# Mutating an antibody against a Lysinibacillus ATPase

The target is a T2SS/T4P/T4SS family ATPase from Lysinibacillus.

Target sequence: MQNFETVVEQKCEQLLLKAYNFGASDILLVPESVHYRIYFRKYDRLLHAGELPHDLAERMISFYKFLAALDISERRKPHLYN

Starting Fv (VH and VL, each numbered sequentially): VH: QVQLVQSGAEVRKPGASVKVSCKASGDTSSSNMISWVRQAPGQGLEWMGSIIPSFGRAAYAQKFQGRVTITADESTSTAYMELSSLRSEDTAIYYCARGYPYDFYFTSWGKGTLVTVSS VL: DIQMTQSPSTLSASIGDRVTITCRASEGISNELAWYQQKPGKAPKLLIYKASSLASGAPSRFSGSGSGTDFTLTISSLQPDDFATYYCQQVEEIRFTFGGGTKLEIK

Modelled complex:
């Protein structure tokens, strides 16, 4: 059985890389009835980039939120020496 | 069916540090986020920070940034919260909590650890 | 950080009453809201997740509603077991924040 946490982290990294290589400024994960739909925004247009199962997409969103919280914590607070 | 077992009550003087442990037993996963929430006497719930053990990094509430360190030991299924430079206002019950992998809803809670800070 | 304002802070009601507790977010949180029940001397217990979904083991007399910024917890017919303090929590973004709590006292 595949380790679920490894899949989520790998998919998050892969999606970011795809968006970067495409030159997208934004990634949109839009929930639909049977899946999430992926769009890349480049300039003012939305480009369809694929789909994700609901469970995987929601866990990817949670992981991206956790990463964003790490960035905020590290940028906003002084580094403490012990 | 996850049980979170916390370390026992602690008494400290102002300026000291305290480290509280939270051991998960039952069917545990390294991707379950472990969170620390405190509650001062007669007060509400206050989120302190969270860690995803497999990832090994913690996010902190702004109020506690710089004073709290949250770590995890995957080999023992144990998370730790260390609070430094203790003040009397840090007297509280400290809870650990967790949910499903990459889930932010706290479905399991420890019983809490009373930390008393007095001179 | 997203502030959660919970009201009322204290509520007295009789067994059988319909009880409503509200929670307001300082910015939109979609449906990413939890409700917890805490009885004296006990850890909190999850009642509602995603604003309106009943947690496993929670009595069906509890219901949640709302999205965006305004949320409501309802107890359809108050029982003696329901006296407790209730907290909302936003989980739209880390850093998570709780409401100040509503203490429900039964007459």
């Amino acid at each position: 059985m595949q380790n679920f946490e490894t899949v989520v982290e790998q998919k998050c990294e892969q999606l970011l890389l795809k968006a970067y290589n495409f030159g997208a400024s934004d990634i949109l994960l839009v929930p639909e009835s049977v899946h999430y739909r992926i769009y890349f925004r480049k300039y003012d247009r939305l480009l369809h980039a694929g789909e994700l199962p609901h469970d995987l997409a929601e866990r990817m969103i949670s992981f991206y939120k956790f990463l964003a919280a790490l960035d905020i914590s590290e940028r906003r607070k002084p580094h403490l020496y012990n | 069916q996850v049980q979170l077992v916390q370390s026992g009550a602690e008494v400290r003087k102002p300026g000291a540090s305290v480290k509280v442990s939270c051991k998960a037993s039952g069917d545990t996963s390294s991707s379950n986020m472990i969170s620390w929430v405190r509650q001062a006497p007669g007060q509400g719930l206050e989120w302190m920070g969270s860690i995803i053990p497999s990832f090994g990094r913690a996010a902190y509430a702004q109020k506690f940034q710089g004073r709290v360190t949250i770590t995890a030991d995957e080999s023992t299924s144990t998370a730790y919260m260390e609070l430094s430079s203790l003040r009397s206002e840090d007297t509280a019950i400290y809870y650990c909590a967790r949910g499903y992998p990459y889930d932010f809803y706290f479905t399991s809670w420890g019983k809490g650890t009373l930390v008393t800070v007095s001179s | 950080d997203i502030q959660m304002t919970q009201s009322p802070s204290t509520l007295s009601a009789s067994i059988g009453d319909r009880v409503t507790i509200t929670c307001r977010a300082s910015e939109g949180i979609s449906n990413e809201l939890a409700w917890y029940q805490q009885k004296p001397g006990k850890a909190p217990k999850l009642l509602i997740y995603k604003a309106s979904s009943l947690a496993s083991g929670a009595p069906s007399r509890f219901s949640g509603s709302g999205s965006g910024t305004d949320f409501t917890l309802t107890i359809s017919s108050l029982q003696p077991d329901d006296f407790a303090t209730y907290y909302c929590q936003q989980v739209e973004e880390i850093r998570f924040t709780f409401g100040g709590g509503t203490k429900l006292e039964i007459k």

Every structure and binding effect described here is computed rather than measured.

## Step 1

Q: Consider VH S31T+S54D. S31 rests against target E5, and S54 grazes target E9. Does the pair raise, lower or preserve predicted binding?

A: It roughly preserves it, and the starting design remains the running best. T31 keeps the same contact. D54 puts a negative charge near target E9, with no evident net cost.

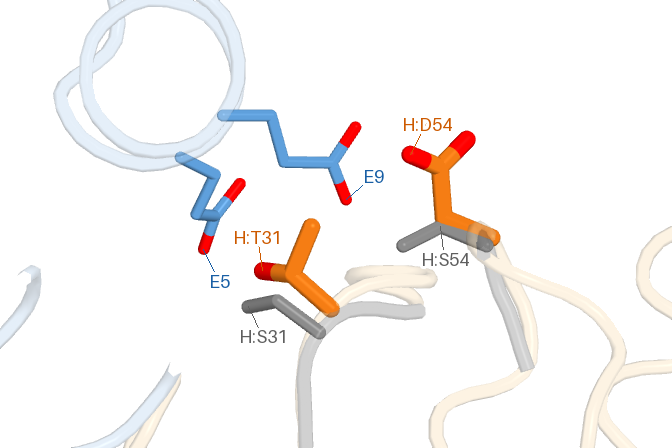
VH S31T+S54D near target E5 and E9, with old side chains gray, new ones orange and target residues blue. Each close-up shows one of several predicted models, with close polar atoms joined by dashes; the description keeps to bonds found in a majority of the models.

## Step 2

Q: The backbone of VH P101 hydrogen-bonds to target R59. Is P101E likely to harm binding?

A: No, it is predicted to help, and becomes the running best. E101 forms a salt bridge with target R59, and this charge pairing probably explains the gain. VH Y102 adds a hydrogen bond to target T6, while it and VH S31 leave target E5.

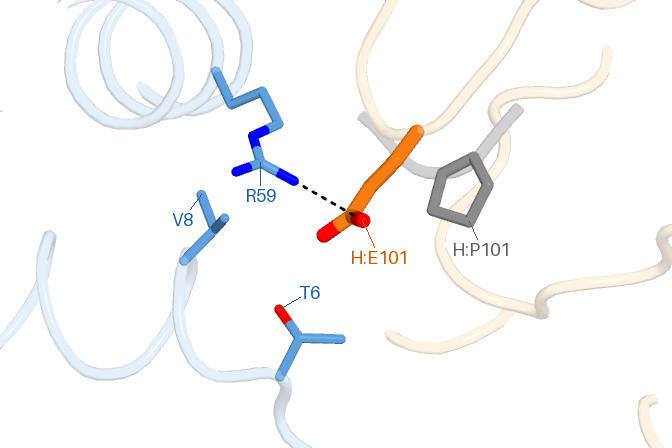
VH P101E with target T6, V8 and R59.

## Step 3

Q: VH A59 touches target F66, and VH E101 pairs with target R59. How would you characterise binding after A59G+E101F?

A: Predicted binding is greatly impaired, and the pair is discarded. No reliable pose emerges. Phenylalanine cannot form the salt bridge and glycine removes a nonpolar contact, so either could be responsible.

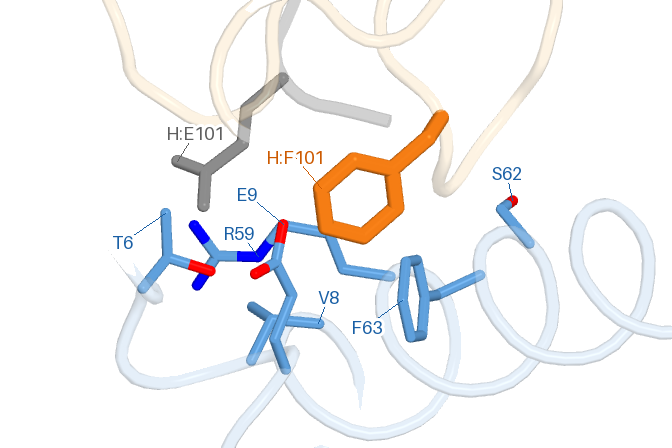
VH E101F, laid onto the earlier pose, near target E9, R59 and F63.

## Step 4

Q: VH S31 now only brushes target T6, and VH N32 has no lasting target contact. Could you say whether S31Q+N32D is likely to hurt the interaction?

A: No, it is expected to help greatly, and both mutations join the running best. The longer Q31 settles against target T6, D32 makes no stable contact, and VH Y102 loses its backbone hydrogen bond to target S62. Glutamine's reach may help, but neither mutation is tested alone.

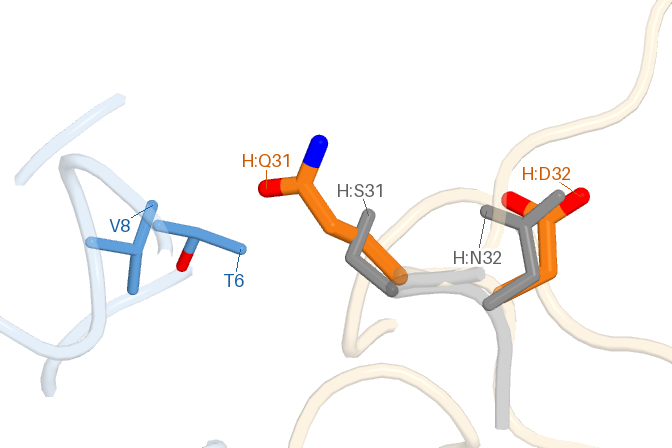
VH S31Q+N32D near target T6 and V8.

## Step 5

Q: VH E101 pairs with target R59. VH Y102 hydrogen-bonds to target T6 and E9 and lies against V8, E9, R59 and F63. Is predicted binding enhanced by E101S+Y102L?

A: No, it is sharply diminished, and the running best stands. S101 hardly reaches target R59, which is also L102's only remaining partner. Losing a charge, an aromatic ring and its hydroxyl together probably costs too much.

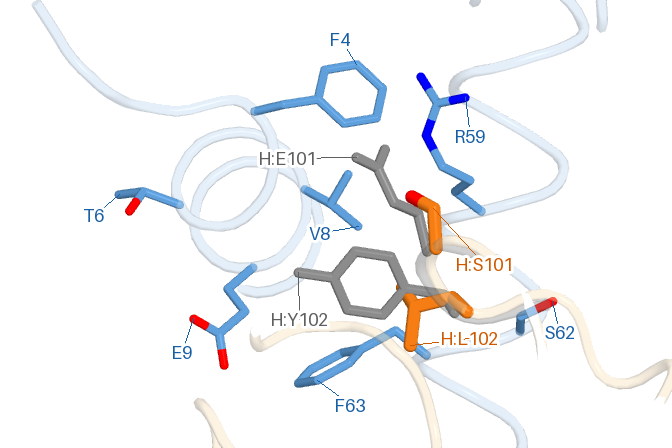
VH E101S+Y102L near target T6, V8, E9, R59 and F63.

## Step 6

Q: Consider VH Q31G + VL E92D. Q31 contacts target T6, while E92 makes a salt bridge and a backbone hydrogen bond with target K65. Does predicted binding rise, fall or hold?

A: It falls, so neither is kept. D92 retains both links, but G31 scarcely meets target T6, and VH F55 leaves target L70. Removing the glutamine is the likelier cause, though it is not isolated.

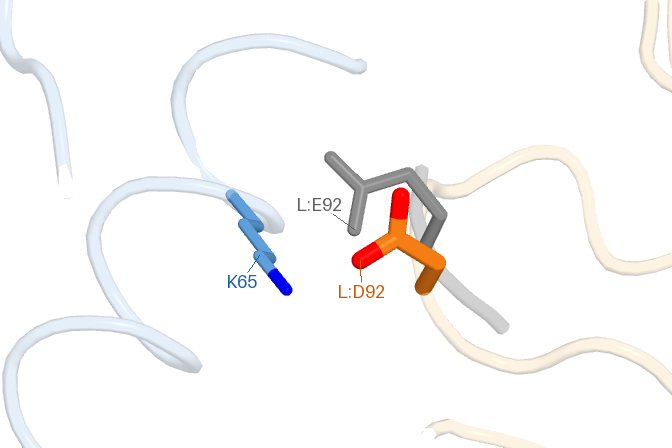
VL E92D with target K65.

## Step 7

Q: VH I52 lies against target F63 and F66, and VH F55 against target Q2, F4, E9, F63, L67 and L70. Is I52G+F55L likely to be harmful?

A: Yes, it is predicted to be very harmful and is dropped. The variant cannot be placed with confidence. Shrinking both side chains probably leaves this largely hydrophobic patch poorly covered.

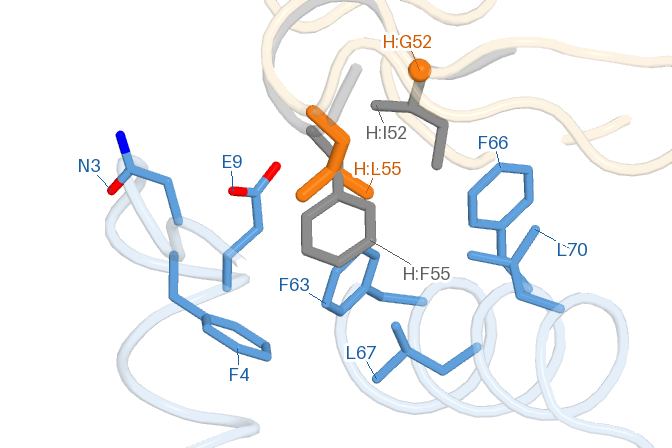
VH I52G+F55L, laid onto the earlier pose, near target F4, F63, F66, L67 and L70.

## Step 8

Q: VH T107 has no consistent target contact, and VL I94 touches target F66 and A69. What is the binding outcome of VH T107D + VL I94V?

A: Predicted binding improves, and both enter the running best. V94 keeps those contacts and adds target K65, while D107 stays off the interface. The smaller branched side chain may fit better, although an indirect contribution from D107 remains possible.

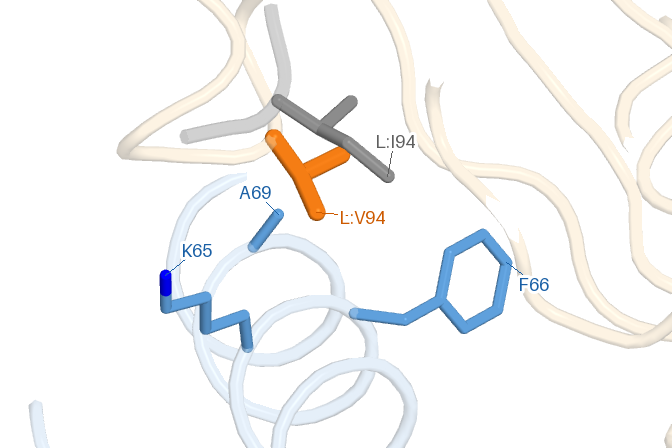
VL I94V with target K65, F66 and A69.

## Step 9

Q: VH F104 sits against target S62 and K65. Would you expect F104Y to hurt the interaction?

A: Yes, the modelled interaction weakens, so F104 stays. Y104 keeps its contacts and adds hydrogen bonds to the backbone of target S62 and F66, but VL K50 loses its salt bridge with target E58. That loss, or the cost of burying a hydroxyl, may outweigh the new bonds.

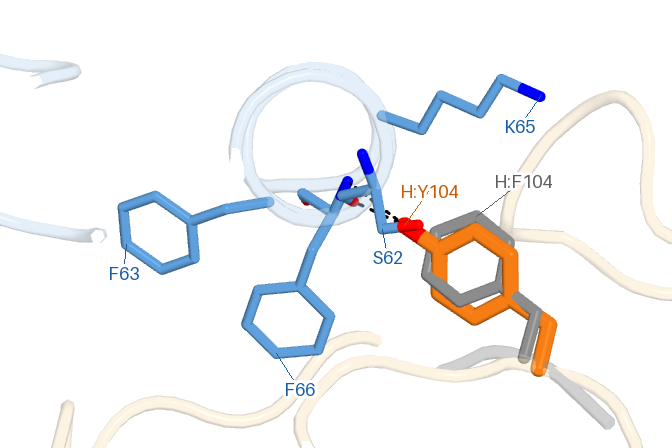
VH F104Y with target S62, K65 and F66.

## Step 10

Q: VH A58 lightly touches target F66 and L70. Does A58L enhance predicted binding?

A: No, it greatly diminishes it and is rejected. No dependable pose is found. Leucine may crowd the interface or disturb CDR-H2, but alanine's faint contacts do not settle the cause.

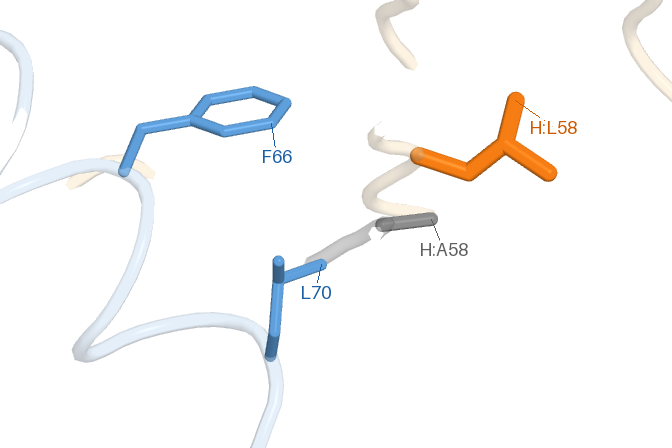
VH A58L near target F66 and L70.

## Step 11

Q: Consider VL E92Y, at the glutamate holding target K65 by a salt bridge and a backbone hydrogen bond. Is predicted binding raised, lowered or preserved?

A: It is about preserved, and the running best keeps E92. Y92 retains the backbone bond, while VL E32 takes over the salt bridge with target K65. This compensation may be why the charge at VL 92 is dispensable.

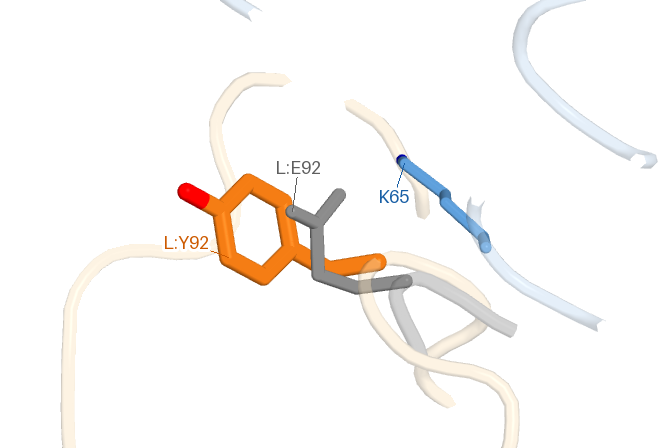
VL E92Y with target K65.

## Step 12

Q: VH E101 both lies against target R59 and pairs with its charge. Is E101V likely to harm binding?

A: Yes, predicted binding drops steeply, so E101 stays. V101 offers target R59 only a backbone hydrogen bond. VH Q31 also leaves target T6, and VH F55 leaves target F4. This single mutation supports the inference from step 2 that the salt bridge matters.

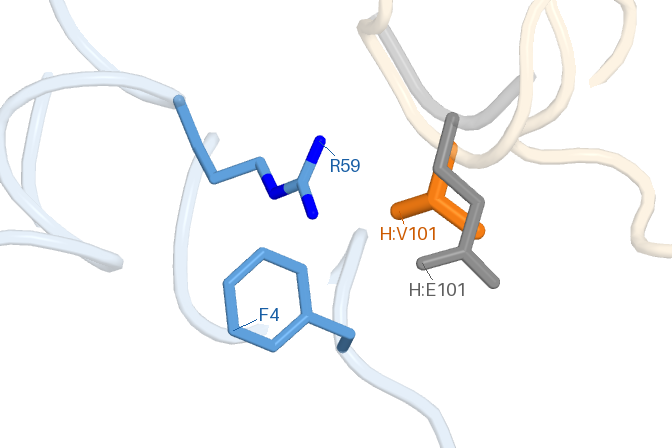
VH E101V with target F4 and R59.

## Step 13

Q: VH I52 contacts target F63 and F66, and VH S54 now hydrogen-bonds to target E9. How does binding fare with I52M+S54G?

A: Predicted binding is impaired, and neither is adopted. M52 reaches both phenylalanines, but G54 loses the hydrogen bond, and VH Y102 no longer lies against target E9. Reduced contact with that glutamate or methionine's flexibility could each contribute.

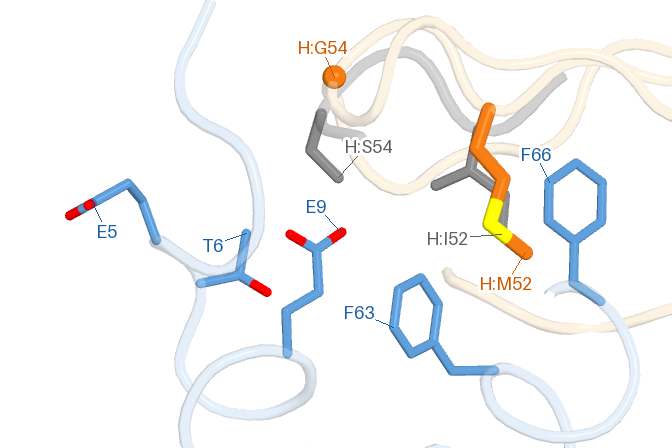
VH I52M+S54G with target E9, F63 and F66.

## Step 14

Q: VH S30 makes no persistent target contact, while VL V94 meets target K65, F66 and A69. Might VH S30R + VL V94S hurt the interaction?

A: Yes, severely in the prediction, and the running best is unchanged. S94 retains only target A69, and R30 finds no partner. VH Q31 leaves target T6, while VH S54 and F55 leave target E9. Lost hydrophobic contact at VL 94 is a plausible cause, but R30 may share the blame.

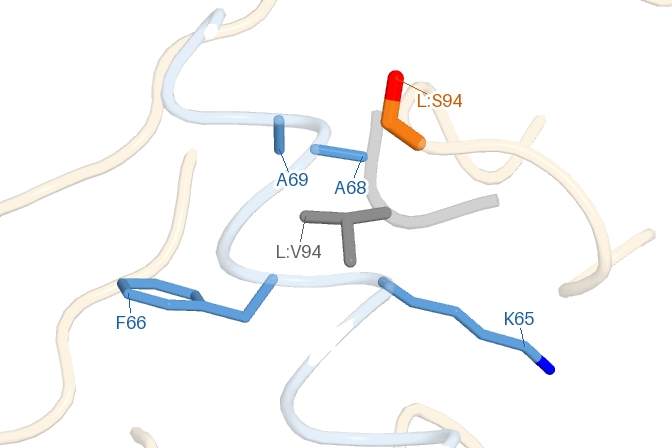
VL V94S near target K65, F66 and A69.

## Step 15

Q: VH Y102 engages target T6, V8, E9, R59 and F63, and VH F104 touches target S62 and K65. Is predicted binding enhanced by Y102H+F104Y?

A: No, it is much diminished, and the pair is set aside. H102 keeps target V8 and F63 and gains a backbone bond to S62, but loses T6, E9 and R59. Y104 bonds as in step 9. Since F104Y alone costs less, the shorter histidine probably adds to the damage.

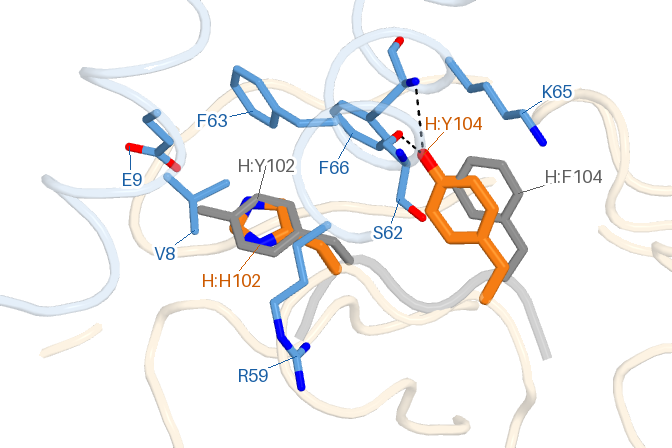
VH Y102H+F104Y with target V8, E9, R59, S62, F63 and K65.

## Step 16

Q: Consider VH F55M+E101S. F55 spans target F4, E9, F63, L67 and L70, and E101 pairs with target R59. Does predicted binding go up, go down or stay level?

A: It goes far down, and neither is retained. M55 and S101 each touch only target F63. The loss of both broad ring contact and the salt bridge probably explains this, though their shares are unknown.

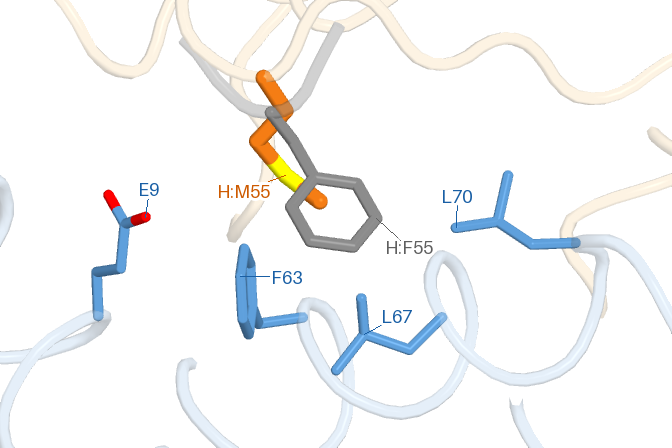
VH F55M, with the old binder laid onto the new pose, near target E9, F63, L67 and L70.

## What this target wants

The overall best is the step 8 design, carrying VH S31Q+N32D+P101E+T107D and VL I94V. It has a confidently modelled interface and is predicted to bind far better than the start.

Final sequence: VH: QVQLVQSGAEVRKPGASVKVSCKASGDTSSQDMISWVRQAPGQGLEWMGSIIPSFGRAAYAQKFQGRVTITADESTSTAYMELSSLRSEDTAIYYCARGYEYDFYFDSWGKGTLVTVSS VL: DIQMTQSPSTLSASIGDRVTITCRASEGISNELAWYQQKPGKAPKLLIYKASSLASGAPSRFSGSGSGTDFTLTISSLQPDDFATYYCQQVEEVRFTFGGGTKLEIK

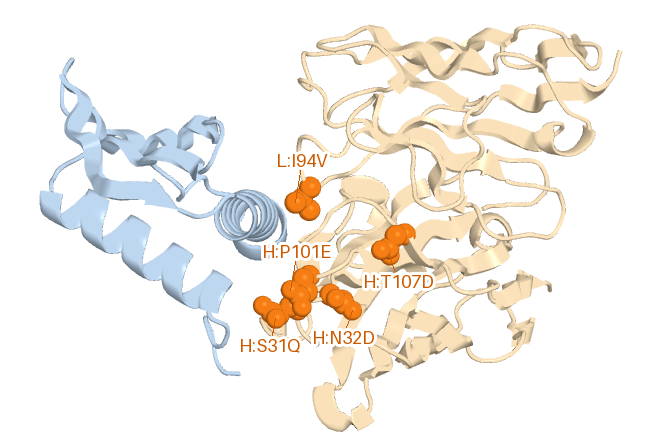
The final complex, with the target pale blue, the binder pale orange and side chains that differ from the start as orange spheres.

The predictions favor glutamate at VH 101 opposite target R59, and tyrosine at VH 102, whose ring covers target V8 and F63 while it hydrogen-bonds to T6 and E9. They favor hydrophobic cover of target F63, F66, L67, A69 and L70 by VH I52, VH F55 and VL V94, although these positions are only mutated in pairs. VH 104 does better with phenylalanine than tyrosine.

At the edge, the favored design has VH Q31, introduced together with D32, against target T6, and VH S54 bonding to target E9. VL 92 tolerates losing its charge, apparently because VL E32 can pair with target K65.

The predictions argue against uncharged residues at VH 101, leucine at VH 58, and combinations that trade away the ring at VH 55, the tyrosine at VH 102 or the hydrophobic side chain at VL 94.